# Side-chain edits to a nanobody directed at YoeB

The target was YoeB, a putative mRNA interferase from Enterobacterales: MTPRITPEAQADIDFWKQNDPKVKQKIDTLVRDALEHPFQGLGKPEALKHHKPLWSRRITKEHRLVYYIKDDSLIIVSCRYHYVNL

The starting binder was a nanobody (VHH): QVQLQESGGGLVQPGGSLRLSCAASGFIHRIITMSWVRQAPGEGREWVSGILHIDGETDYADSVKGRFTIARDNVKNTLYLLMDSLKSDDTAVYYCAKGFSPEARVPVSEVDSWGQGTQVTVSS

The two are predicted to dock like this:
Amino acid sequence: MTPRITPEAQADIDFWKQNDPKVKQKIDTLVRDALEHPFQGLGKPEALKHHKPLWSRRITKEHRLVYYIKDDSLIIVSCRYHYVNL
Amino acid sequence: QVQLQESGGGLVQPGGSLRLSCAASGFIHRIITMSWVRQAPGEGREWVSGILHIDGETDYADSVKGRFTIARDNVKNTLYLLMDSLKSDDTAVYYCAKGFSPEARVPVSEVDSWGQGTQVTVSS
């Protein structure tokens, strides 16, 4: 499965590289895990039922990795903020 | 919330051209597909064109293929519809729309945000 990153998610990643490399490291771990099994594993994966086709994994209490699957790609749309706060 | 605001509509002669714009604001991370959808007087809403955000894949209704071009400026977060060779049948309110579908063509029933619309009138 191939990772792909939206421009908005890339900005989130750059924010974490600059401001908290440990959070960036957690994101990398979650992305690797999601590439092997997109619907189970680390970070309590859950489908966002009111926002299909989106899935979420926990980065921290305040931040989520949000992604969807299209063809053989994992599309990362957000890795900053919590979907319940938006 | 994503907010959508259309502009660029107007009165144009048959064979003329217009460019519609749709500014997107708010939490734009959730944009998967953006679309133009139109509604002629007394008609239902008709999907016109869509673009998939991640790769720029586009699709068009058969009635506009070869005449209309959809494009997105990711820096300005603005969606465009370049309309050429306009016909009277193109007269409608044009809506900018956003959905979560991972396809360039999105059923109207699966749109989750609408703009307020901009009027295009093609009249001799």
């Amino acid at each position: 499965m191939t990772p792909r990153i939206t421009p908005e998610a890339q900005a989130d990643i750059d924010f974490w590289k600059q401001n908290d490399p440990k959070v960036k490291q957690k994101i990398d771990t979650l992305v690797r895990d999601a590439l092997e099994h997109p619907f189970q594993g680390l970070g309590k994966p859950e489908a966002l039922k009111h926002h299909k086709p989106l899935w979420s994994r926990r980065i921290t209490k305040e931040h989520r990795l949000v992604y969807y699957i299209k063809d053989d790609s994992l599309i990362i749309v957000s890795c900053r903020y919590h979907y319940v706060n938006l | 919330q994503v907010q959508l605001q259309e502009s660029g509509g107007g009165l144009v002669q048959p064979g003329g051209s217009l460019r519609l714009s749709c500014a997107a604001s708010g939490f734009i991370h959730r944009i998967i597909t953006m679309s133009w959808v139109r509604q002629a007087p007394g008609e239902g809403r008709e999907w016109v064109s869509g673009i998939l955000h991640i790769d720029g894949e586009t699709d068009y209704a058969d009635s506009v293929k070869g005449r209309f071009t959809i494009a997105r400026d990711n820096v300005k977060n603005t969606l465009y519809l370049l309309m050429d060779s306009l016909k009277s049948d193109d007269t409608a309110v044009y809506y900018c729309a956003k959905g979560f579908s991972p396809e360039a063509r999105v059923p109207v029933s699966e749109v989750d945000s609408w703009g307020q619309g901009t009027q295009v009138t093609v009249s001799s």

The site spanned strands, helices and loops of YoeB. The nanobody's CDR1 loop met the target's helical E8 and D12 and reached L54 and Y83, CDR2 lay against R4, T6, E8 and I75, and CDR3 covered the H51–L54 loop and the strand residues Y68 and K70. Numbering is sequential along each chain and follows no antibody scheme.

All structures and binding outcomes were computed, and none was measured. Each round edited the best design so far, called the parent sequence.

## 1. H53D

The CDR2 edit H53D was predicted to impair binding severely. Histidine had rested against the target's E8 and hydrogen-bonded to it, whereas the aspartate variant could not be placed reliably. Repulsion between the two carboxylates is a plausible cause.

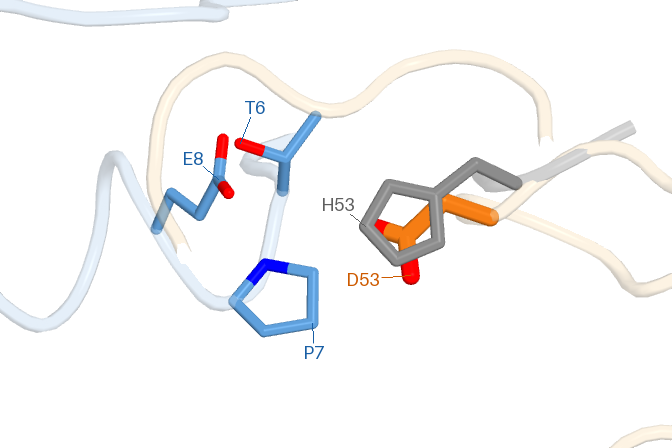
H53D beside target residues T6, P7 and E8, with the old side chain gray, the new one orange and the target's residues blue. Each close-up shows one of several predicted models, with close polar atoms joined by dashes; the description keeps to bonds found in a majority of the models.

## 2. P102D

In CDR3, P102D was predicted to be very harmful. Proline had fitted against the target's P53, Y68 and K70, with a backbone hydrogen bond to K70. No dependable complex emerged with aspartate, perhaps because a charged group suited the proline and tyrosine rings poorly.

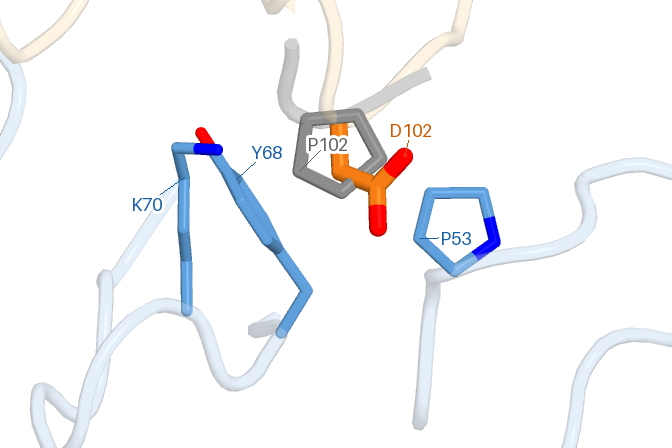
P102D with target residues P53, Y68 and K70.

## 3. F100L

F100L, also in CDR3, was predicted to improve binding and entered the parent sequence. Phenylalanine had contacted the target's H51, K52 and L54, while leucine kept only H51. The reduced contact does not explain the gain, although a smaller side chain may have been easier to accommodate.

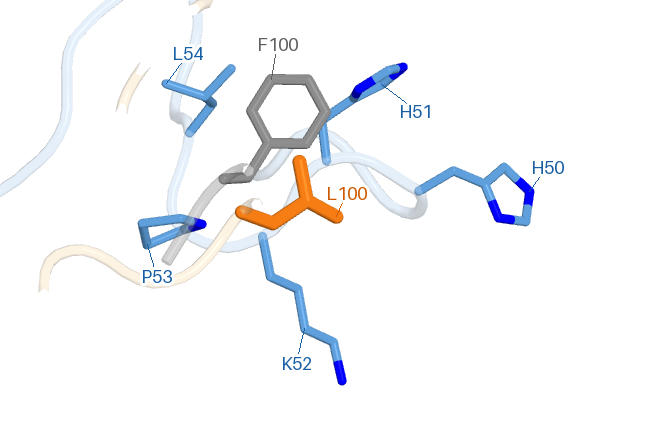
F100L beside the target loop from H50 to L54.

## 4. E103R

Reversing a CDR3 charge with E103R left predicted binding about the same, and the edit was not kept. Glutamate had formed a salt bridge with the target's K70, and arginine found no lasting partner. The bridge therefore seemed to contribute little.

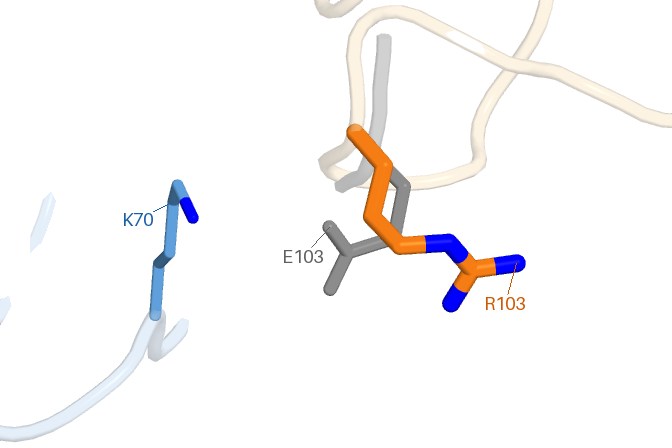
E103R with the target's K70.

## 5. R30F

The CDR1 edit R30F was predicted to improve binding greatly and was carried forward. Arginine had lain against the target's L54, V66, Y83 and L86. Phenylalanine gave up L86, kept the others and added H51 and V77. This largely nonpolar patch probably favored an aromatic ring over a charged group that is costly to remove from water.

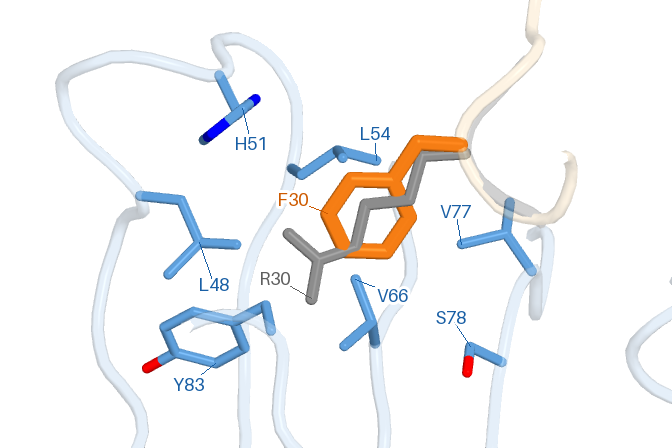
R30F among target residues including H51, L54, V66, V77 and Y83.

## 6. L52Q

L52Q, in CDR2, was predicted to be harmful. Leucine had leaned on the target's K70, which glutamine only grazed. The binder's P102 and E103 also lost their polar links to K70, and L100 left the target's H51, suggesting that the disturbance spread to CDR3.

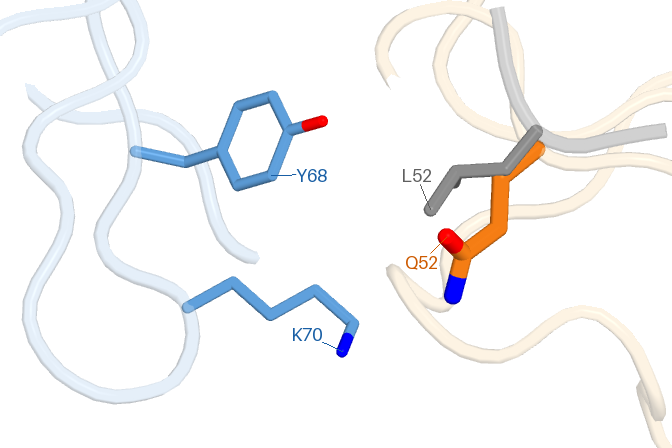
L52Q with target residues Y68 and K70.

## 7. T33S

The CDR1 edit T33S was predicted to be harmless but offered no gain, so the parent sequence stood. Neither side chain held a stable contact with YoeB, consistent with the removed methyl group mattering little.

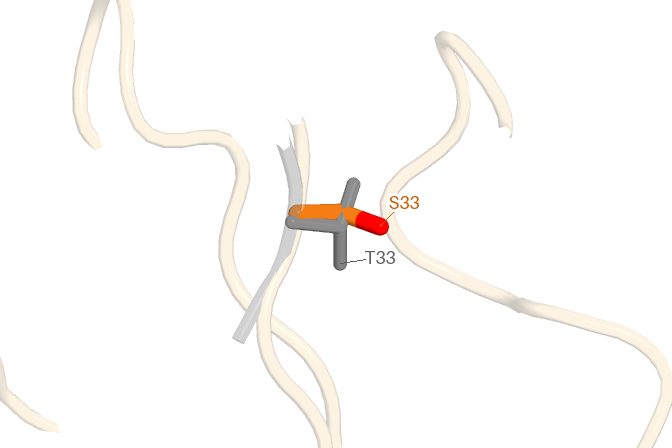
T33S, with no target residue near enough to draw.

## 8. I28T and F30R

Together, the CDR1 edits I28T and F30R were predicted to impair binding sharply. Threonine only brushed the target's E8, where isoleucine had packed, and arginine contacted L86 instead of the patch around V66. Round 5 made the loss of phenylalanine the likelier cause, although this pair did not separate the effects.

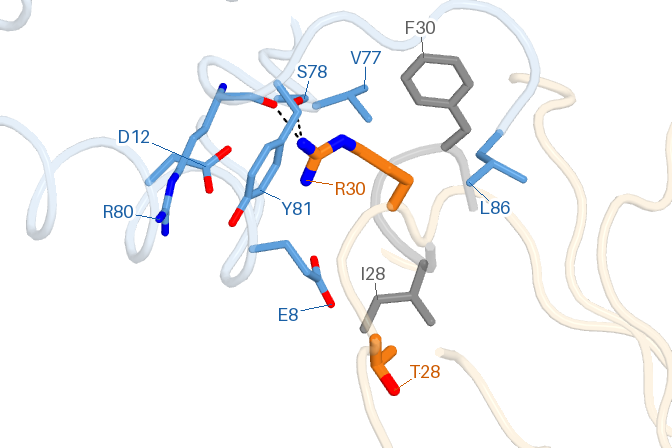
I28T and F30R with target residues including E8, D12, V77 and L86.

## 9. I54Y

With I54Y in CDR2, binding was predicted to be impaired. Isoleucine had contacted the target's R4, I5, T6 and I75, of which tyrosine retained R4 and I75. The binder's P102 gained contact with the target's P53, but D55 lost its salt bridge to R4 and L100 its contact with H51. The ring may have been too bulky for this surface.

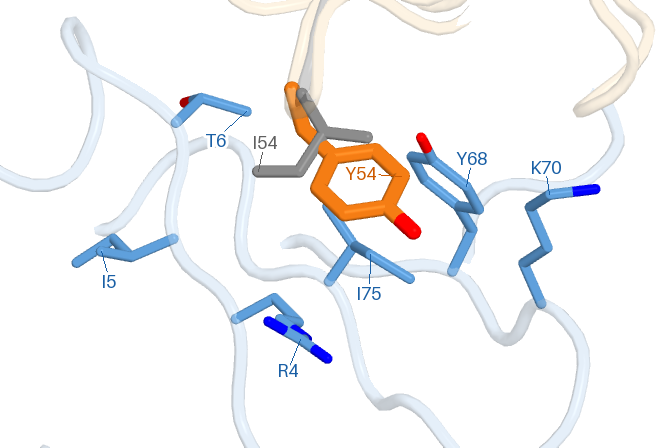
I54Y with target residues including R4, I5, T6 and I75.

## 10. F30V and D55W

Combining F30V in CDR1 with D55W in CDR2 was predicted to be very harmful. The complex was too uncertain for new contacts to be read. Valine may have been too short for the nonpolar patch, and tryptophan could not replace aspartate's salt bridge to the target's R4. Either or both could have been responsible.

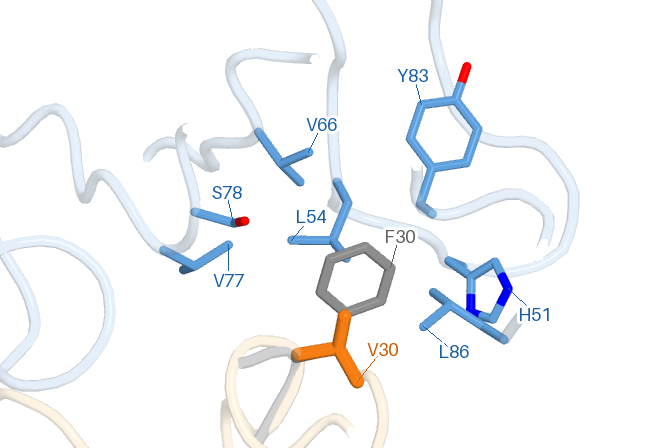
F30V among target residues including L54, V66, V77 and Y83.

## 11. E57R and L100F

E57R in CDR2 and the reversion L100F in CDR3 were jointly predicted to impair binding. Position 57, previously without a stable contact, now formed a salt bridge with the target's D71 but brought a positive charge near K70. Position 100 exchanged the target's H51 for K52, and the binder's P102 gained contact with P53. The reversion undid a helpful edit, and charge repulsion may have added to the cost.

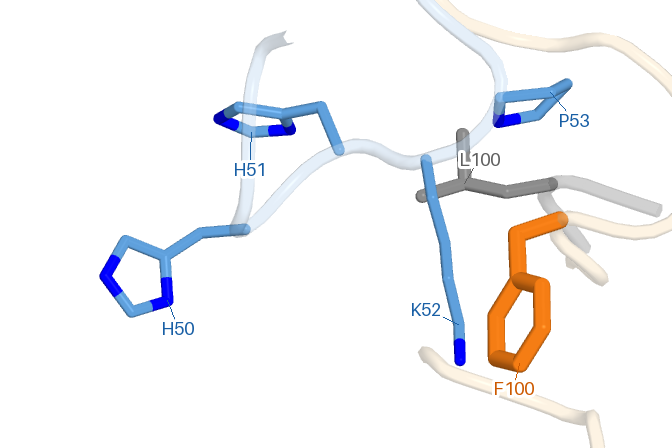
L100F beside target residues H50, H51, K52 and P53.

## 12. V111I

V111I, in CDR3, was predicted to be neutral and was not adopted. Neither valine nor the slightly larger isoleucine engaged the target consistently.

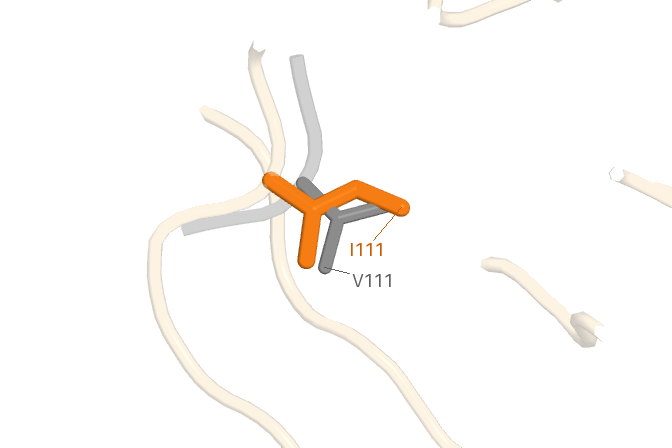
V111I, with no target residue close enough to appear.

## 13. L100D

The CDR3 edit L100D was predicted to be harmless, though it did not displace the parent sequence. Leucine had sat against the target's H51, while aspartate only skimmed H50, H51 and P53. The gain in round 3 may thus have come more from removing phenylalanine than from leucine's own packing.

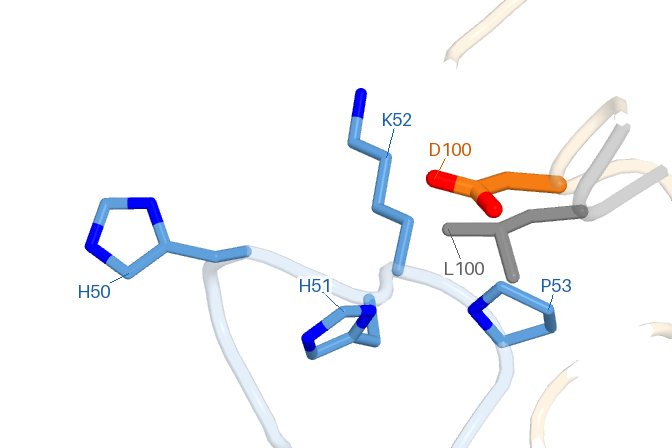
L100D beside target residues H50, H51, K52 and P53.

## 14. F30R and I54V

Pairing F30R in CDR1 with I54V in CDR2 was predicted to impair binding greatly. Arginine kept the target's L54 and Y83 but lost H51, V66 and V77. The shorter valine no longer reached I5, and the binder's L100 parted from H51. Arginine at position 30 was again the main suspect, with valine's share unresolved.

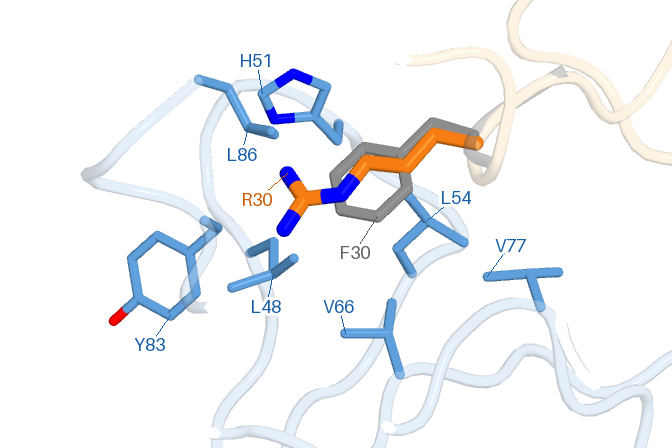
F30R among target residues including H51, L54, V66, V77 and Y83.

## 15. I28T and G99S

I28T in CDR1, combined with G99S in CDR3, was predicted to be helpful, and both edits joined the parent sequence. Threonine preserved the packing against the target's E8 and added a hydrogen bond, which isoleucine's side chain cannot form. Position 99 made no lasting contact before or after, though serine may have restrained the loop. The binder's L100 gained the target's L54, while L52 and H53 stopped packing against K70 and T6, respectively. Neither edit was tested alone, so the gain belongs to the pair.

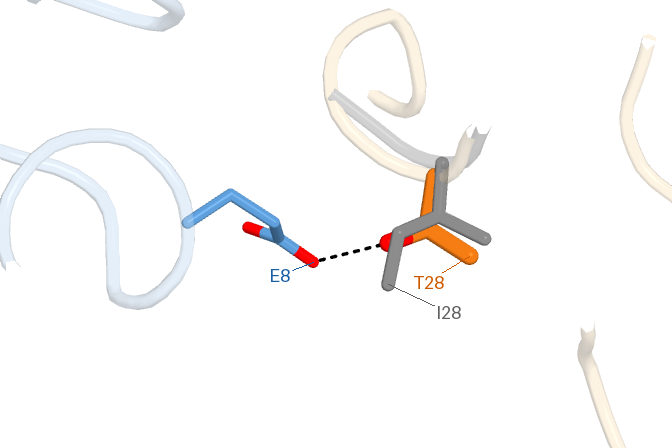
I28T with the target's E8.

## 16. P102W

P102W, in CDR3, was predicted to be very harmful. In this parent sequence proline only lightly touched the target's Y68 and K70, whereas tryptophan packed against both and P53. The binder's F30 also gained the target's L48, but T28 lost its packing against E8 and E103 its bridge to K70. The large ring may have made local contacts at the expense of the overall fit.

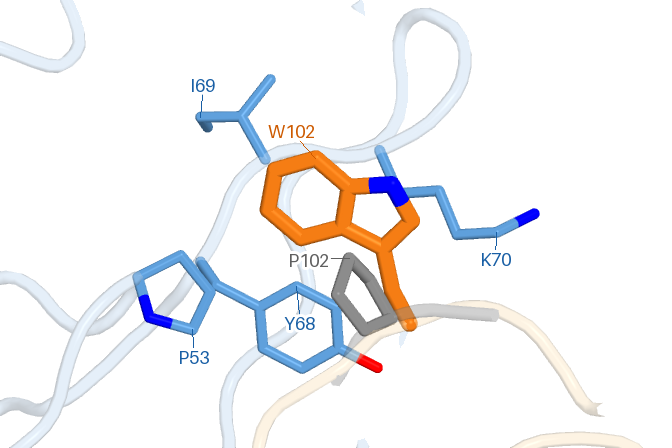
P102W with target residues P53, Y68, I69 and K70.

## What the predictions favored

The best design carried I28T, R30F, G99S and F100L, and was predicted to bind far better than the start, with a confidently modelled interface: QVQLQESGGGLVQPGGSLRLSCAASGFTHFIITMSWVRQAPGEGREWVSGILHIDGETDYADSVKGRFTIARDNVKNTLYLLMDSLKSDDTAVYYCAKSLSPEARVPVSEVDSWGQGTQVTVSS

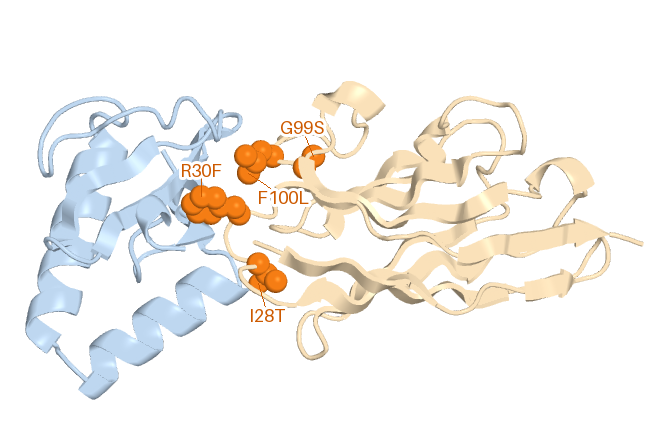
The final complex, with YoeB pale blue, the nanobody pale orange and the side chains that differ from the start as orange spheres.

The clearest preference was for phenylalanine at binder position 30, against the target's H51, L54, V66, V77 and Y83. At the acidic helix, the predictions favored hydrogen-bonding side chains, with the binder's T28 and H53 meeting E8 and the untested H29 meeting D12. They also favored the aliphatic L52 and I54 in CDR2, beside D55 and its salt bridge to the target's R4, and a compact proline at 102.

Position 100 accepted leucine or aspartate, and the salt bridge from 103 appeared dispensable. The choices to avoid, on these predictions, were arginine at 30, glutamine at 52, aspartate at 53 or 102, and bulky aromatic side chains at 54, 100 or 102.